Client: How does an antibody grip a site that mixes nonpolar helix surface, charged side chains and exposed loop backbone? The target is a putative transcriptional regulator from Eubacteriales, possibly just one domain of it.

Target sequence: MRNLIALKRKALGMTQEELASILKISRPYLSDLENGKYNVSGKLMLKIANALGCKVEEIFFDDTVNHAEQKPKAG

Starting Fv: VH: QVQLVQSGAEVKKPGASVKVSCKVSGYTITDHAVHWVRQAPGKGLEWMGGFFALVNRAIYAQKFQGRVTMTEDTSTDTAYMELSSLRSEDTAVYYCATTHFLSKIRNAFDPWGRGTLVTVSS VL: QSALTQPPSASGSPGQSVTISCTGTSSDIGGNDFVSWYQQHPGKAPKLMIYEVSNRPSGVPDRFSGSKSGNTASLTVSGLQAEDEADYYCSSRIFIKPEYVFGTGTKVTVL

Computed backbone of the complex, before any changes:
């Protein structure tokens, strides 16, 4: 899953240490999240979105154009 | 190379509103946060708030919450600050200034507009 | 959020140094390193002199230097010149918030 955590954080002038403090997680863990090293849980997505003042869909994106997701629909 | 060009001086009566503009040239406005800082005659600088275009958020100093609106028009690269319910204490020079998030200079104001004098008198 | 405290004035003769203090709290100066300093000549907009405590933007002479200890930041102007006569303001970003506070201002006079 692609994300814009680092971009949105930087746009607010925040350090990783500051955002990690808000989220009550370690700075190294936040760095890994920002770099896409984990699938982020829905609960953590909501915490991050709230901390940044953004909607979840403004930060987190599906990273696939998947053929199975484009199935024709009957009606 | 970034320039901030502000609208001209205004004279207002108490209770009115004023809307000051700040045109950003040399960069795309969304690459910056545009802040508004005022300075009453003979007084110091006072941060009023800023608009953070990339996150589409206005953040206001608590003193101005409920009276100030900060917006941007990306088609014209112009930021706006509107202050309502004006009082004589709102007489000041109103500056726009930018912070950058893609440069080494972080969380500091550079450049500044030349200021817009708003005078509130009966 | 209260303004950062600066002395109202400072003075020195040409060639001397002046140091301006800027005192806040753990919520601003003490909370991060986003301290900046601005020079303002009469009738002009402020100009950025120092960012992130001690860094000079391009075009600012090295006789302007900054430092911080605890909740107090300092600006030192060495080798005073006539054009250094101006008002000087510090500013800090607020810890954890995308908000800013300015100092009360210091008028520097070159004697």
């Amino acid at each position: 899953m692609r994300n814009l955590i680092a971009l949105k954080r930087k746009a607010l002038g925040m350090t990783q240490e500051e955002l990690a403090s808000i989220l009550k997680i370690s700075r190294p863990y936040l760095s890994d999240l920002e770099n896409g090293k984990y699938n982020v849980s829905g609960k953590l997505m909501l915490k991050i979105a709230n901390a940044l003042g953004c909607k979840v869909e403004e930060i987190f994106f599906d990273d696939t154009v998947n053929h199975a997701e484009q199935k024709p629909k009957a009606g | 190379q970034v320039q901030l060009v502000q609208s001209g001086a205004e004279v207002k009566k108490p209770g009115a509103s004023v809307k000051v503009s700040c045109k950003v040239s040399g960069y795309t406005i969304t690459d910056h946060a545009v802040h508004w800082v005022r300075q009453a005659p003979g007084k110091g600088l006072e941060w009023m708030g800023g608009f953070f275009a990339l996150v589409n958020r206005a953040i206001y100093a608590q003193k101005f919450q409920g009276r100030v609106t900060m917006t941007e028009d990306t088609s014209t690269d112009t930021a706006y600050m509107e202050l309502s319910s004006l009082r004589s204490e709102d007489t000041a020079v109103y500056y726009c200034a930018t912070t950058h998030f893609l440069s080494k200079i972080r969380n500091a104001f550079d450049p500044w507009g030349r200021g817009t004098l708003v005078t509130v008198s009966s | 959020q209260s303004a950062l405290t600066q002395p109202p004035s400072a003075s020195g003769s040409p060639g001397q140094s002046v140091t301006i203090s800027c005192t806040g709290t753990s919520s601003d100066i003490g909370g991060n390193d986003f301290v900046s300093w601005y020079q303002q000549h009469p009738g002009k907009a402020p100009k950025l002199m120092i960012y992130e405590v001690s860094n000079r933007p391009s075009g600012v002479p090295d006789r302007f230097s900054g430092s911080k200890s605890g909740n107090t930041a300092s600006l030192t102007v060495s080798g005073l010149q006539a054009e250094d006569e101006a008002d000087y303001y510090c500013s800090s970003r607020i810890f954890i918030k995308p908000e800013y506070v300015f100092g009360t201002g210091t008028k520097v006079t070159v004697l």

Consultant: It has to cover the nonpolar parts while giving buried polar groups a partner. Every structure and effect here is a computer prediction, unconfirmed by experiment. Numbering is sequential along each chain, and residues without a VH or VL label are the target's. Each variant is compared with the parent sequence, the best design so far.

Client: In CDR-L3, VL Arg93 hydrogen-bonds to the Gly13 backbone and salt-bridges Glu18. VL Ile96 bonds to Glu18 through its backbone and rests against Glu18 and Ile22, while VL Pro98 lies on Leu12. What about VL Arg93Trp, Ile96Asn and Pro98Tyr together?

Consultant: Predicted affinity decreases sharply, and no reliable complex emerges. Losing the salt bridge while adding bulky rings may be responsible, but the replacements cannot be judged separately.

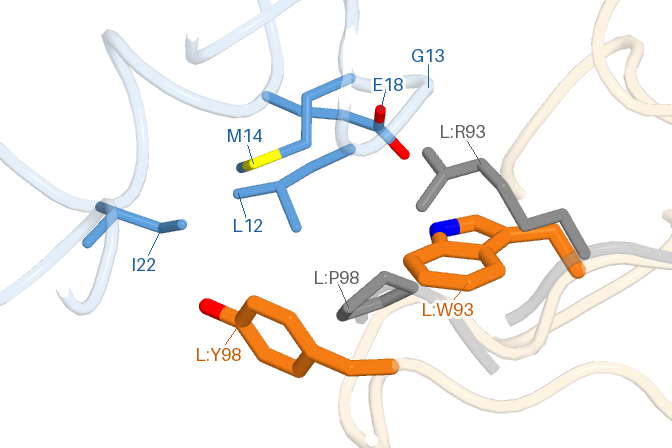
VL Pro98Tyr and Arg93Trp are overlaid on the parent's pose near Leu12, Gly13 and Glu18, with old side chains gray, new ones orange and target residues blue. Only one of the repeated predictions is pictured each time, with dashes for its possible hydrogen bonds; the text goes by what most predictions agree on, which may be fewer bonds.

Client: And VL Ile96Gly alone, removing the side chain that meets Glu18 and Ile22?

Consultant: It is predicted to be beneficial and becomes the parent sequence. The packing goes, but the backbone bond to Glu18 stays. Isoleucine branches right beside the backbone, so removing it may let the loop settle more comfortably.

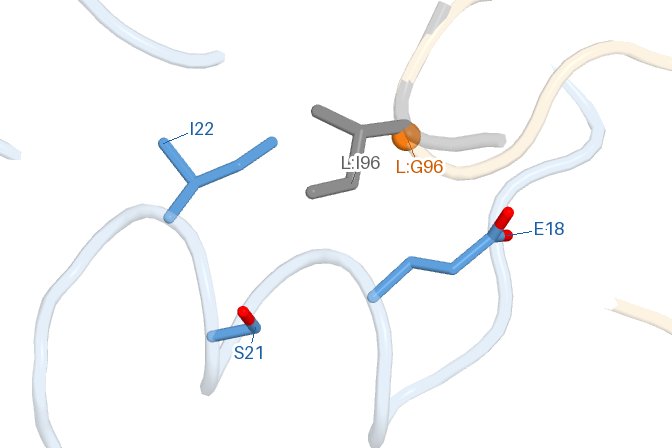
VL Ile96Gly is shown with Glu18, Ser21 and Ile22.

Client: VH Arg57, in CDR-H2, lies against Gly53, and VL Gly96 has only its backbone bond. What do VH Arg57Asn and VL Gly96Tyr do?

Consultant: Predicted affinity decreases. The tyrosine keeps the bond and reaches Ile22, but the asparagine finds no lasting contact. Either its shorter reach or the ring's bulk could explain the loss.

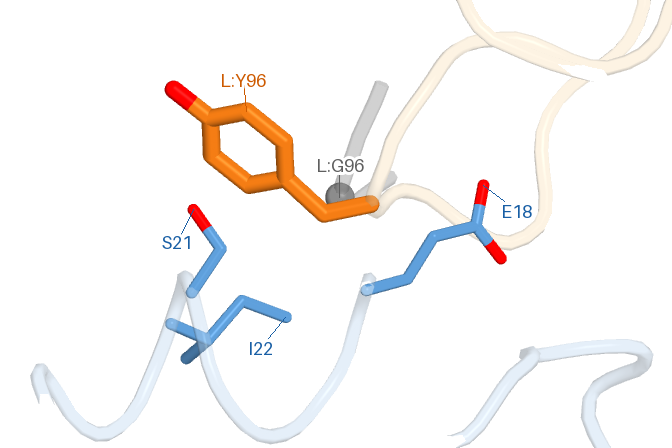
VL Gly96Tyr appears beside Glu18, Ser21 and Ile22.

Client: VH Val55 nestles against Lys8, Leu12 and Cys54. VH Asn107, in CDR-H3, touches Gly13 and bonds to its backbone, and VL Phe95 leans on Glu18. How do VH Val55Ala, VH Asn107Val and VL Phe95Val fare?

Consultant: The combination is predicted to be strongly deleterious, with no trustworthy binding arrangement. Valine's side chain cannot hydrogen-bond, and the other replacements shrink nonpolar surfaces, so several causes are plausible.

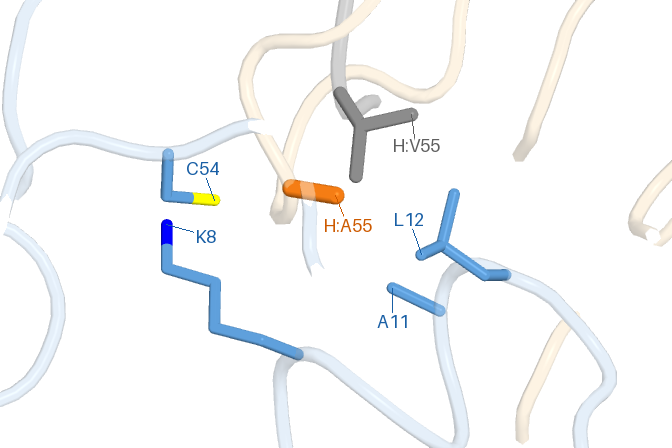
VH Val55Ala is drawn with Lys8, Ala11, Leu12 and Cys54.

Client: VH Phe101 covers Lys10 and Ala11. Suppose VH Phe101Arg accompanies VH Asn107Lys, at the Gly13 contact.

Consultant: Predicted affinity decreases steeply, and the model cannot place the antibody with confidence. Added positive charge near Lys10 may be unwelcome, and lysine may be too long to reproduce the asparagine's bond.

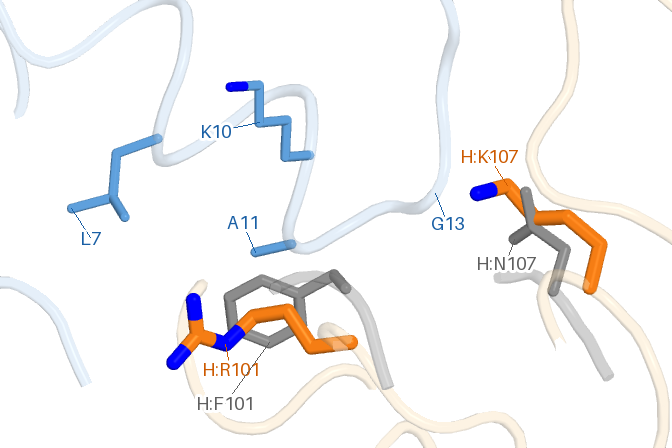
VH Phe101Arg and Asn107Lys are shown with Leu7, Lys10, Ala11 and Gly13.

Client: What about VH Thr30Arg, at a CDR-H1 position with no consistent target contact?

Consultant: It is predicted to be neutral, so the parent sequence stands. Arginine does not engage the target either, which probably explains the indifference.

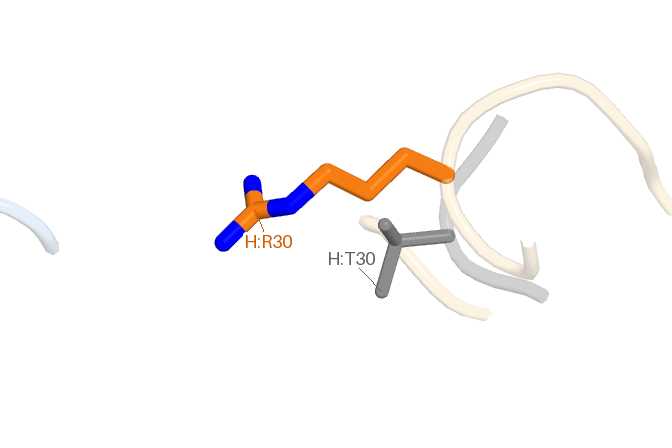
VH Thr30Arg is shown with no target residue close enough to draw.

Client: Take VH Phe101Val, over Lys10 and Ala11, with VL Arg93Asn, at Gly13 and Glu18, and VL Phe95Arg, also at Glu18.

Consultant: A large decrease in affinity is predicted, with no dependable complex. An arginine at VL 95 apparently cannot make up for the combined loss of the original salt bridge and the aromatic rings.

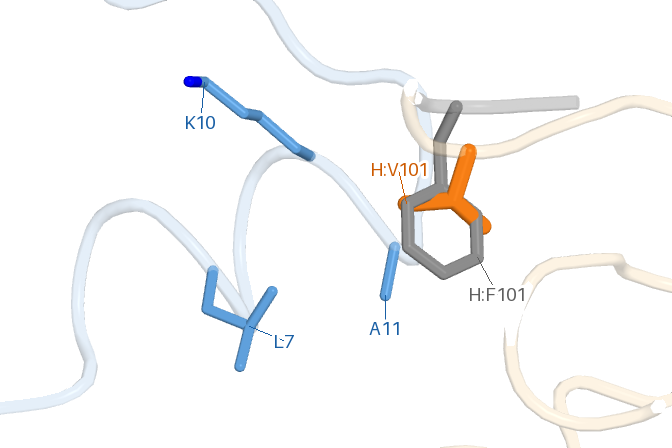
VH Phe101Val is overlaid on the parent's pose beside Leu7, Lys10 and Ala11.

Client: VH Leu54 touches Leu7 and Ala11, and its backbone bonds to Lys8. What if VH Leu54Val joins VH Arg57Leu, at Gly53, and VL Phe95Trp, at Glu18?

Consultant: Predicted affinity is essentially unchanged, and the set is not adopted. Valine preserves the contacts, the new leucine only grazes Leu12, Leu52 and Gly53, and tryptophan spans Glu18 and Ser21. These positions seem tolerant, although gains and losses could be canceling.

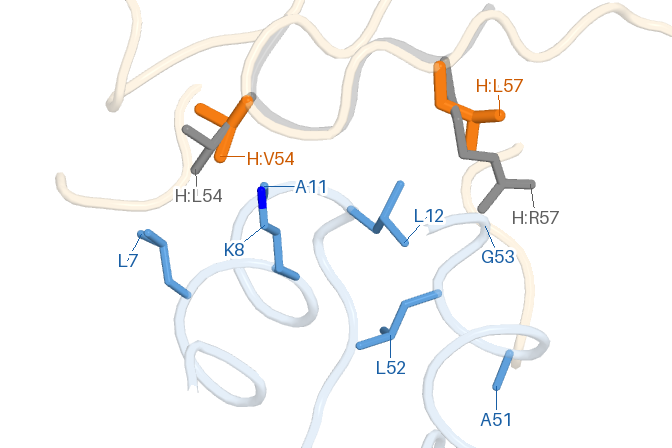
VH Leu54Val and Arg57Leu appear with Leu7, Lys8, Ala11, Leu12, Leu52 and Gly53.

Client: What does VH Asn107Leu do by itself, where asparagine touches and hydrogen-bonds to Gly13?

Consultant: It is predicted to be strongly deleterious. Leucine still touches Gly13, but the hydrogen bond is gone. Since the side chains are similar in size, the likely cost is covering a polar backbone group without giving it a partner. That also fits the earlier variants carrying valine or lysine here.

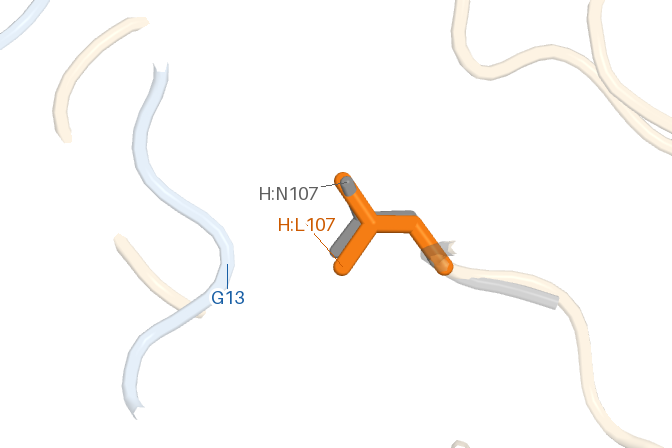
VH Asn107Leu is shown against Gly13.

Client: And VH Asn107Leu paired with VL Gly96Asp, where the backbone bonds to Glu18?

Consultant: Again predicted affinity decreases greatly, and now no credible complex forms. The leucine alone accounts for a large loss, while aspartate may add repulsion from Glu18.

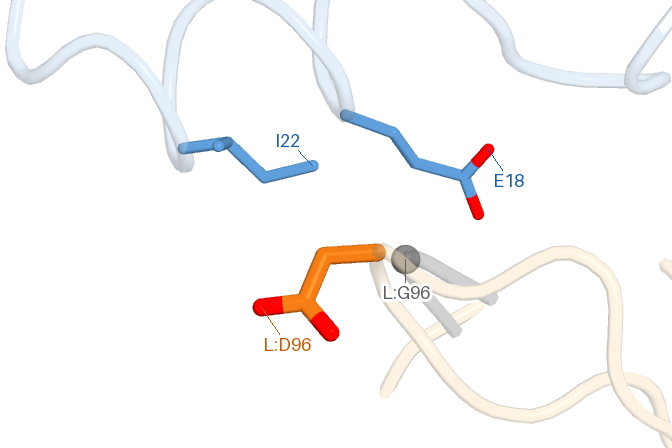
VL Gly96Asp is drawn near Glu18 and Ile22.

Client: VH His32 has no regular target contact. How does VH His32Leu fare with VL Gly96Leu, at that same backbone bond?

Consultant: Predicted affinity increases, and both enter the parent sequence. VH Leu32 stays off the target, while VL Leu96 keeps the bond and adds packing against Glu18. Leucine branches farther out than isoleucine, so it may add contact without cramping the loop. An indirect contribution from VH Leu32 remains possible.

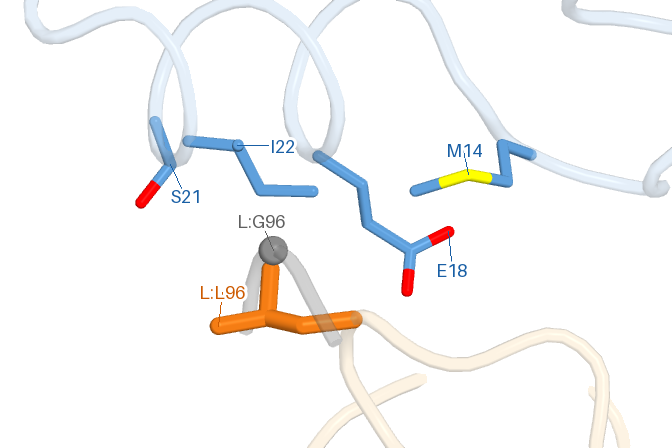
VL Gly96Leu appears with Met14, Glu18, Ser21 and Ile22.

Client: VH Asn56 just brushes Ala74 and Gly75 at the target's tail. Consider VH Asn56Arg with VH Phe101Ala and VL Phe95Gly, which remove the rings at Lys10, Ala11 and Glu18.

Consultant: The set is predicted to be highly deleterious, leaving the binding arrangement uncertain. Stripping both side chains back so far may leave gaps, though the arginine could also contribute.

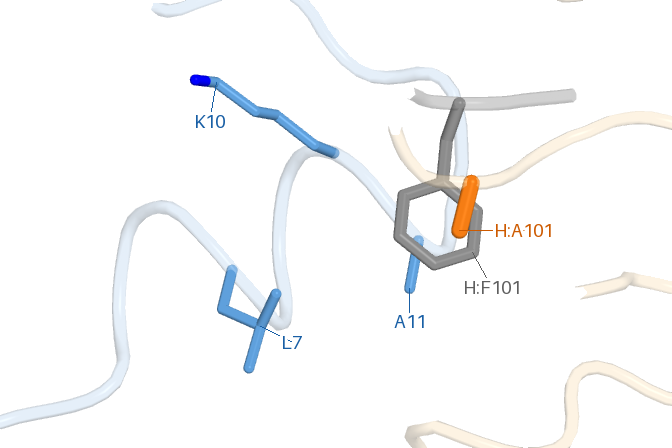
VH Phe101Ala is shown with Leu7, Lys10 and Ala11.

Client: VL Asn32, in CDR-L1, skims Glu18. What about VL Asn32His with VH Thr30Arg, away from the target, and VH Phe101Gln, over Lys10 and Ala11?

Consultant: An increase in affinity is predicted, and all three join the parent sequence. VH Gln101 lies against Ala11 and Gly13, and neighboring VH Leu102 now meets Leu7 and Lys10, while VH Leu54 lets go of Leu7. VL His32 still only skims Glu18, and VH Arg30, neutral earlier, remains out of contact. Repacking of CDR-H3 is a plausible explanation, but the glutamine's effect is not isolated.

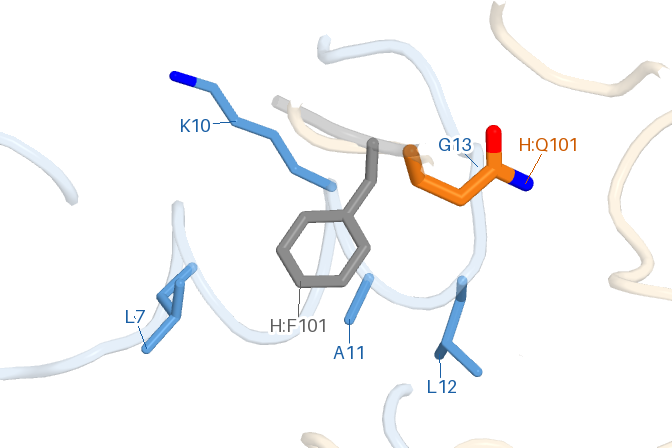
VH Phe101Gln is drawn with Leu7, Lys10, Ala11, Leu12 and Gly13.

Client: VH Phe52 rests on Leu12. What does VH Phe52Ile do?

Consultant: The prediction is neutral, so phenylalanine stays. Isoleucine contacts Ala11 instead, apparently trading one nonpolar contact for a comparable one.

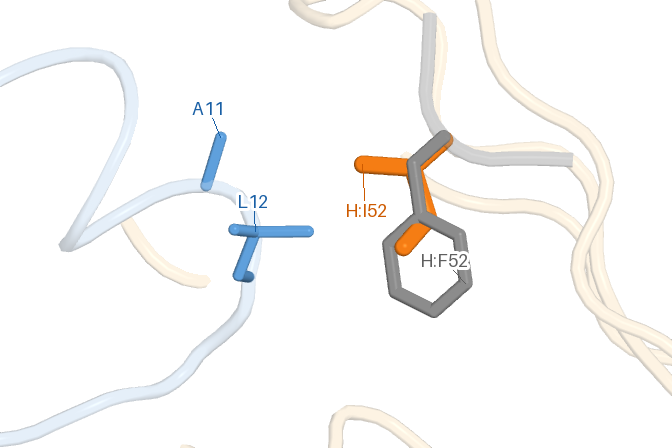
VH Phe52Ile appears beside Ala11 and Leu12.

Client: VL Phe34 sits on Thr15, and VL Leu96 now touches Ile22 as well as Glu18. How about VL Phe34His and VL Leu96Ile with VH Val55Ala, at Lys8, Leu12 and Cys54?

Consultant: Predicted affinity decreases markedly, and no convincing complex remains. Alanine may underfill its niche, but the returning isoleucine and the more polar ring at Thr15 are also suspects.

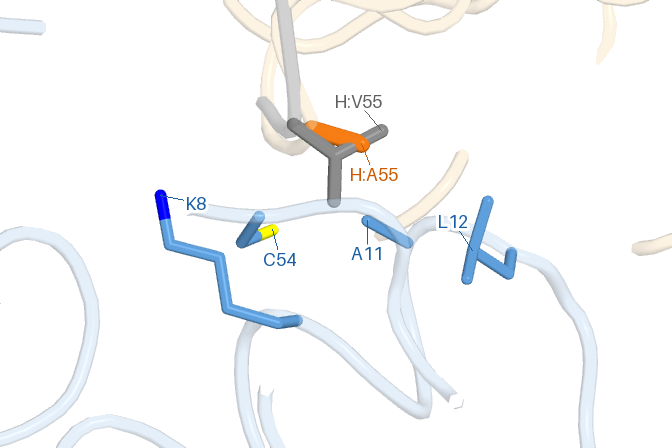
VH Val55Ala is overlaid on the parent's pose among Lys8, Ala11, Leu12 and Cys54.

Client: VL His32 and VL Ile94 each make only glancing contact with Glu18. What if VL His32Phe and VL Ile94Tyr accompany VH Val55Ala in that same niche?

Consultant: This is predicted to be severely deleterious, again without a reliable complex. Every variant with VH Val55Ala suffers similarly, which suggests the valine matters, though it is never replaced alone. The new rings might also crowd the light-chain loops.

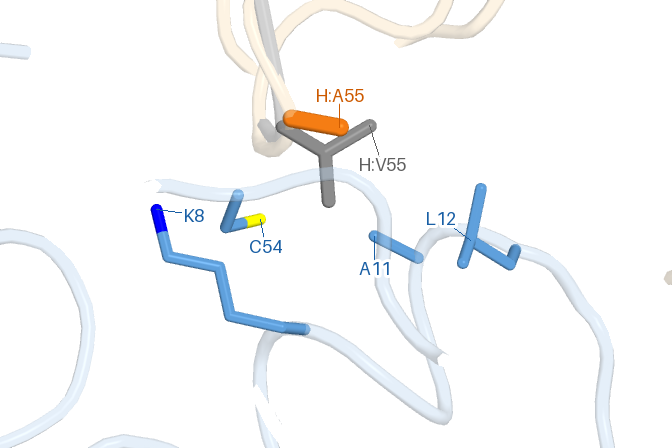
VH Val55Ala is laid onto the parent's pose next to Lys8, Leu12 and Cys54.

Client: And VL Phe95Lys, where the ring leans on Glu18?

Consultant: It is predicted to be neutral and is not kept. Lysine makes only faint contact with Glu18 and forms no salt bridge. The ring therefore seems dispensable here, and a nearby opposite charge brings no automatic gain.

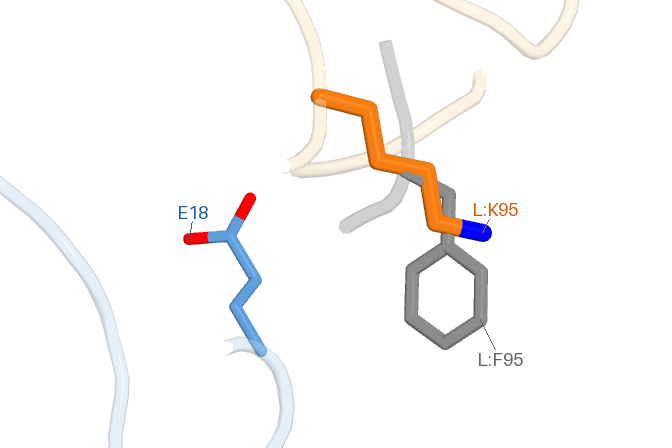
VL Phe95Lys is shown with Glu18.

Client: Which design comes out best overall?

Consultant: The one carrying VH Thr30Arg, His32Leu and Phe101Gln with VL Asn32His and Ile96Leu. Its predicted affinity is far above the starting design's, and its interface is modelled with confidence.

Final Fv: VH: QVQLVQSGAEVKKPGASVKVSCKVSGYTIRDLAVHWVRQAPGKGLEWMGGFFALVNRAIYAQKFQGRVTMTEDTSTDTAYMELSSLRSEDTAVYYCATTHQLSKIRNAFDPWGRGTLVTVSS VL: QSALTQPPSASGSPGQSVTISCTGTSSDIGGHDFVSWYQQHPGKAPKLMIYEVSNRPSGVPDRFSGSKSGNTASLTVSGLQAEDEADYYCSSRIFLKPEYVFGTGTKVTVL

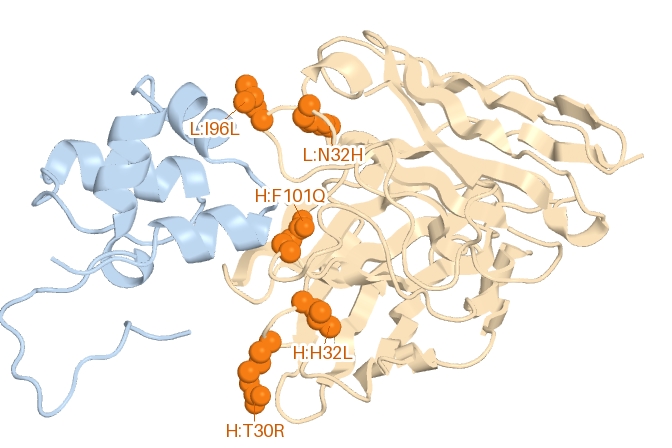
The final complex has the target in pale blue, the binder in pale orange and the side chains that differ from the start as orange spheres.

Client: So what does this target want from a binder?

Consultant: The predictions favor polar partners for the Gly13 backbone, surrounded by nonpolar packing. VH Asn107 has the clearest support. VL Arg93, bridging Gly13 and Glu18, and VH Val55, filling the niche by Leu12 and Cys54, also look worth keeping, though their evidence comes from combined replacements.

At VL 96, the predictions favor a backbone bond to Glu18, with glycine or leucine preferred to isoleucine. Along the helix from Leu7 to Leu12, they favor VH Gln101 beside VH Leu102, with nonpolar side chains at VH 52 and 54, where the exact shape seems flexible. VH Arg57, VL Phe34 and VL Pro98 complete the interface at Leu52 and Gly53, Thr15, and Leu12 respectively, while VL 95 accepts either phenylalanine or lysine.

Above all, the predictions argue against a nonpolar residue at VH 107. More tentatively, they disfavor shrinking VH Val55, removing VL Arg93, and placing like charges beside Lys10 or Glu18.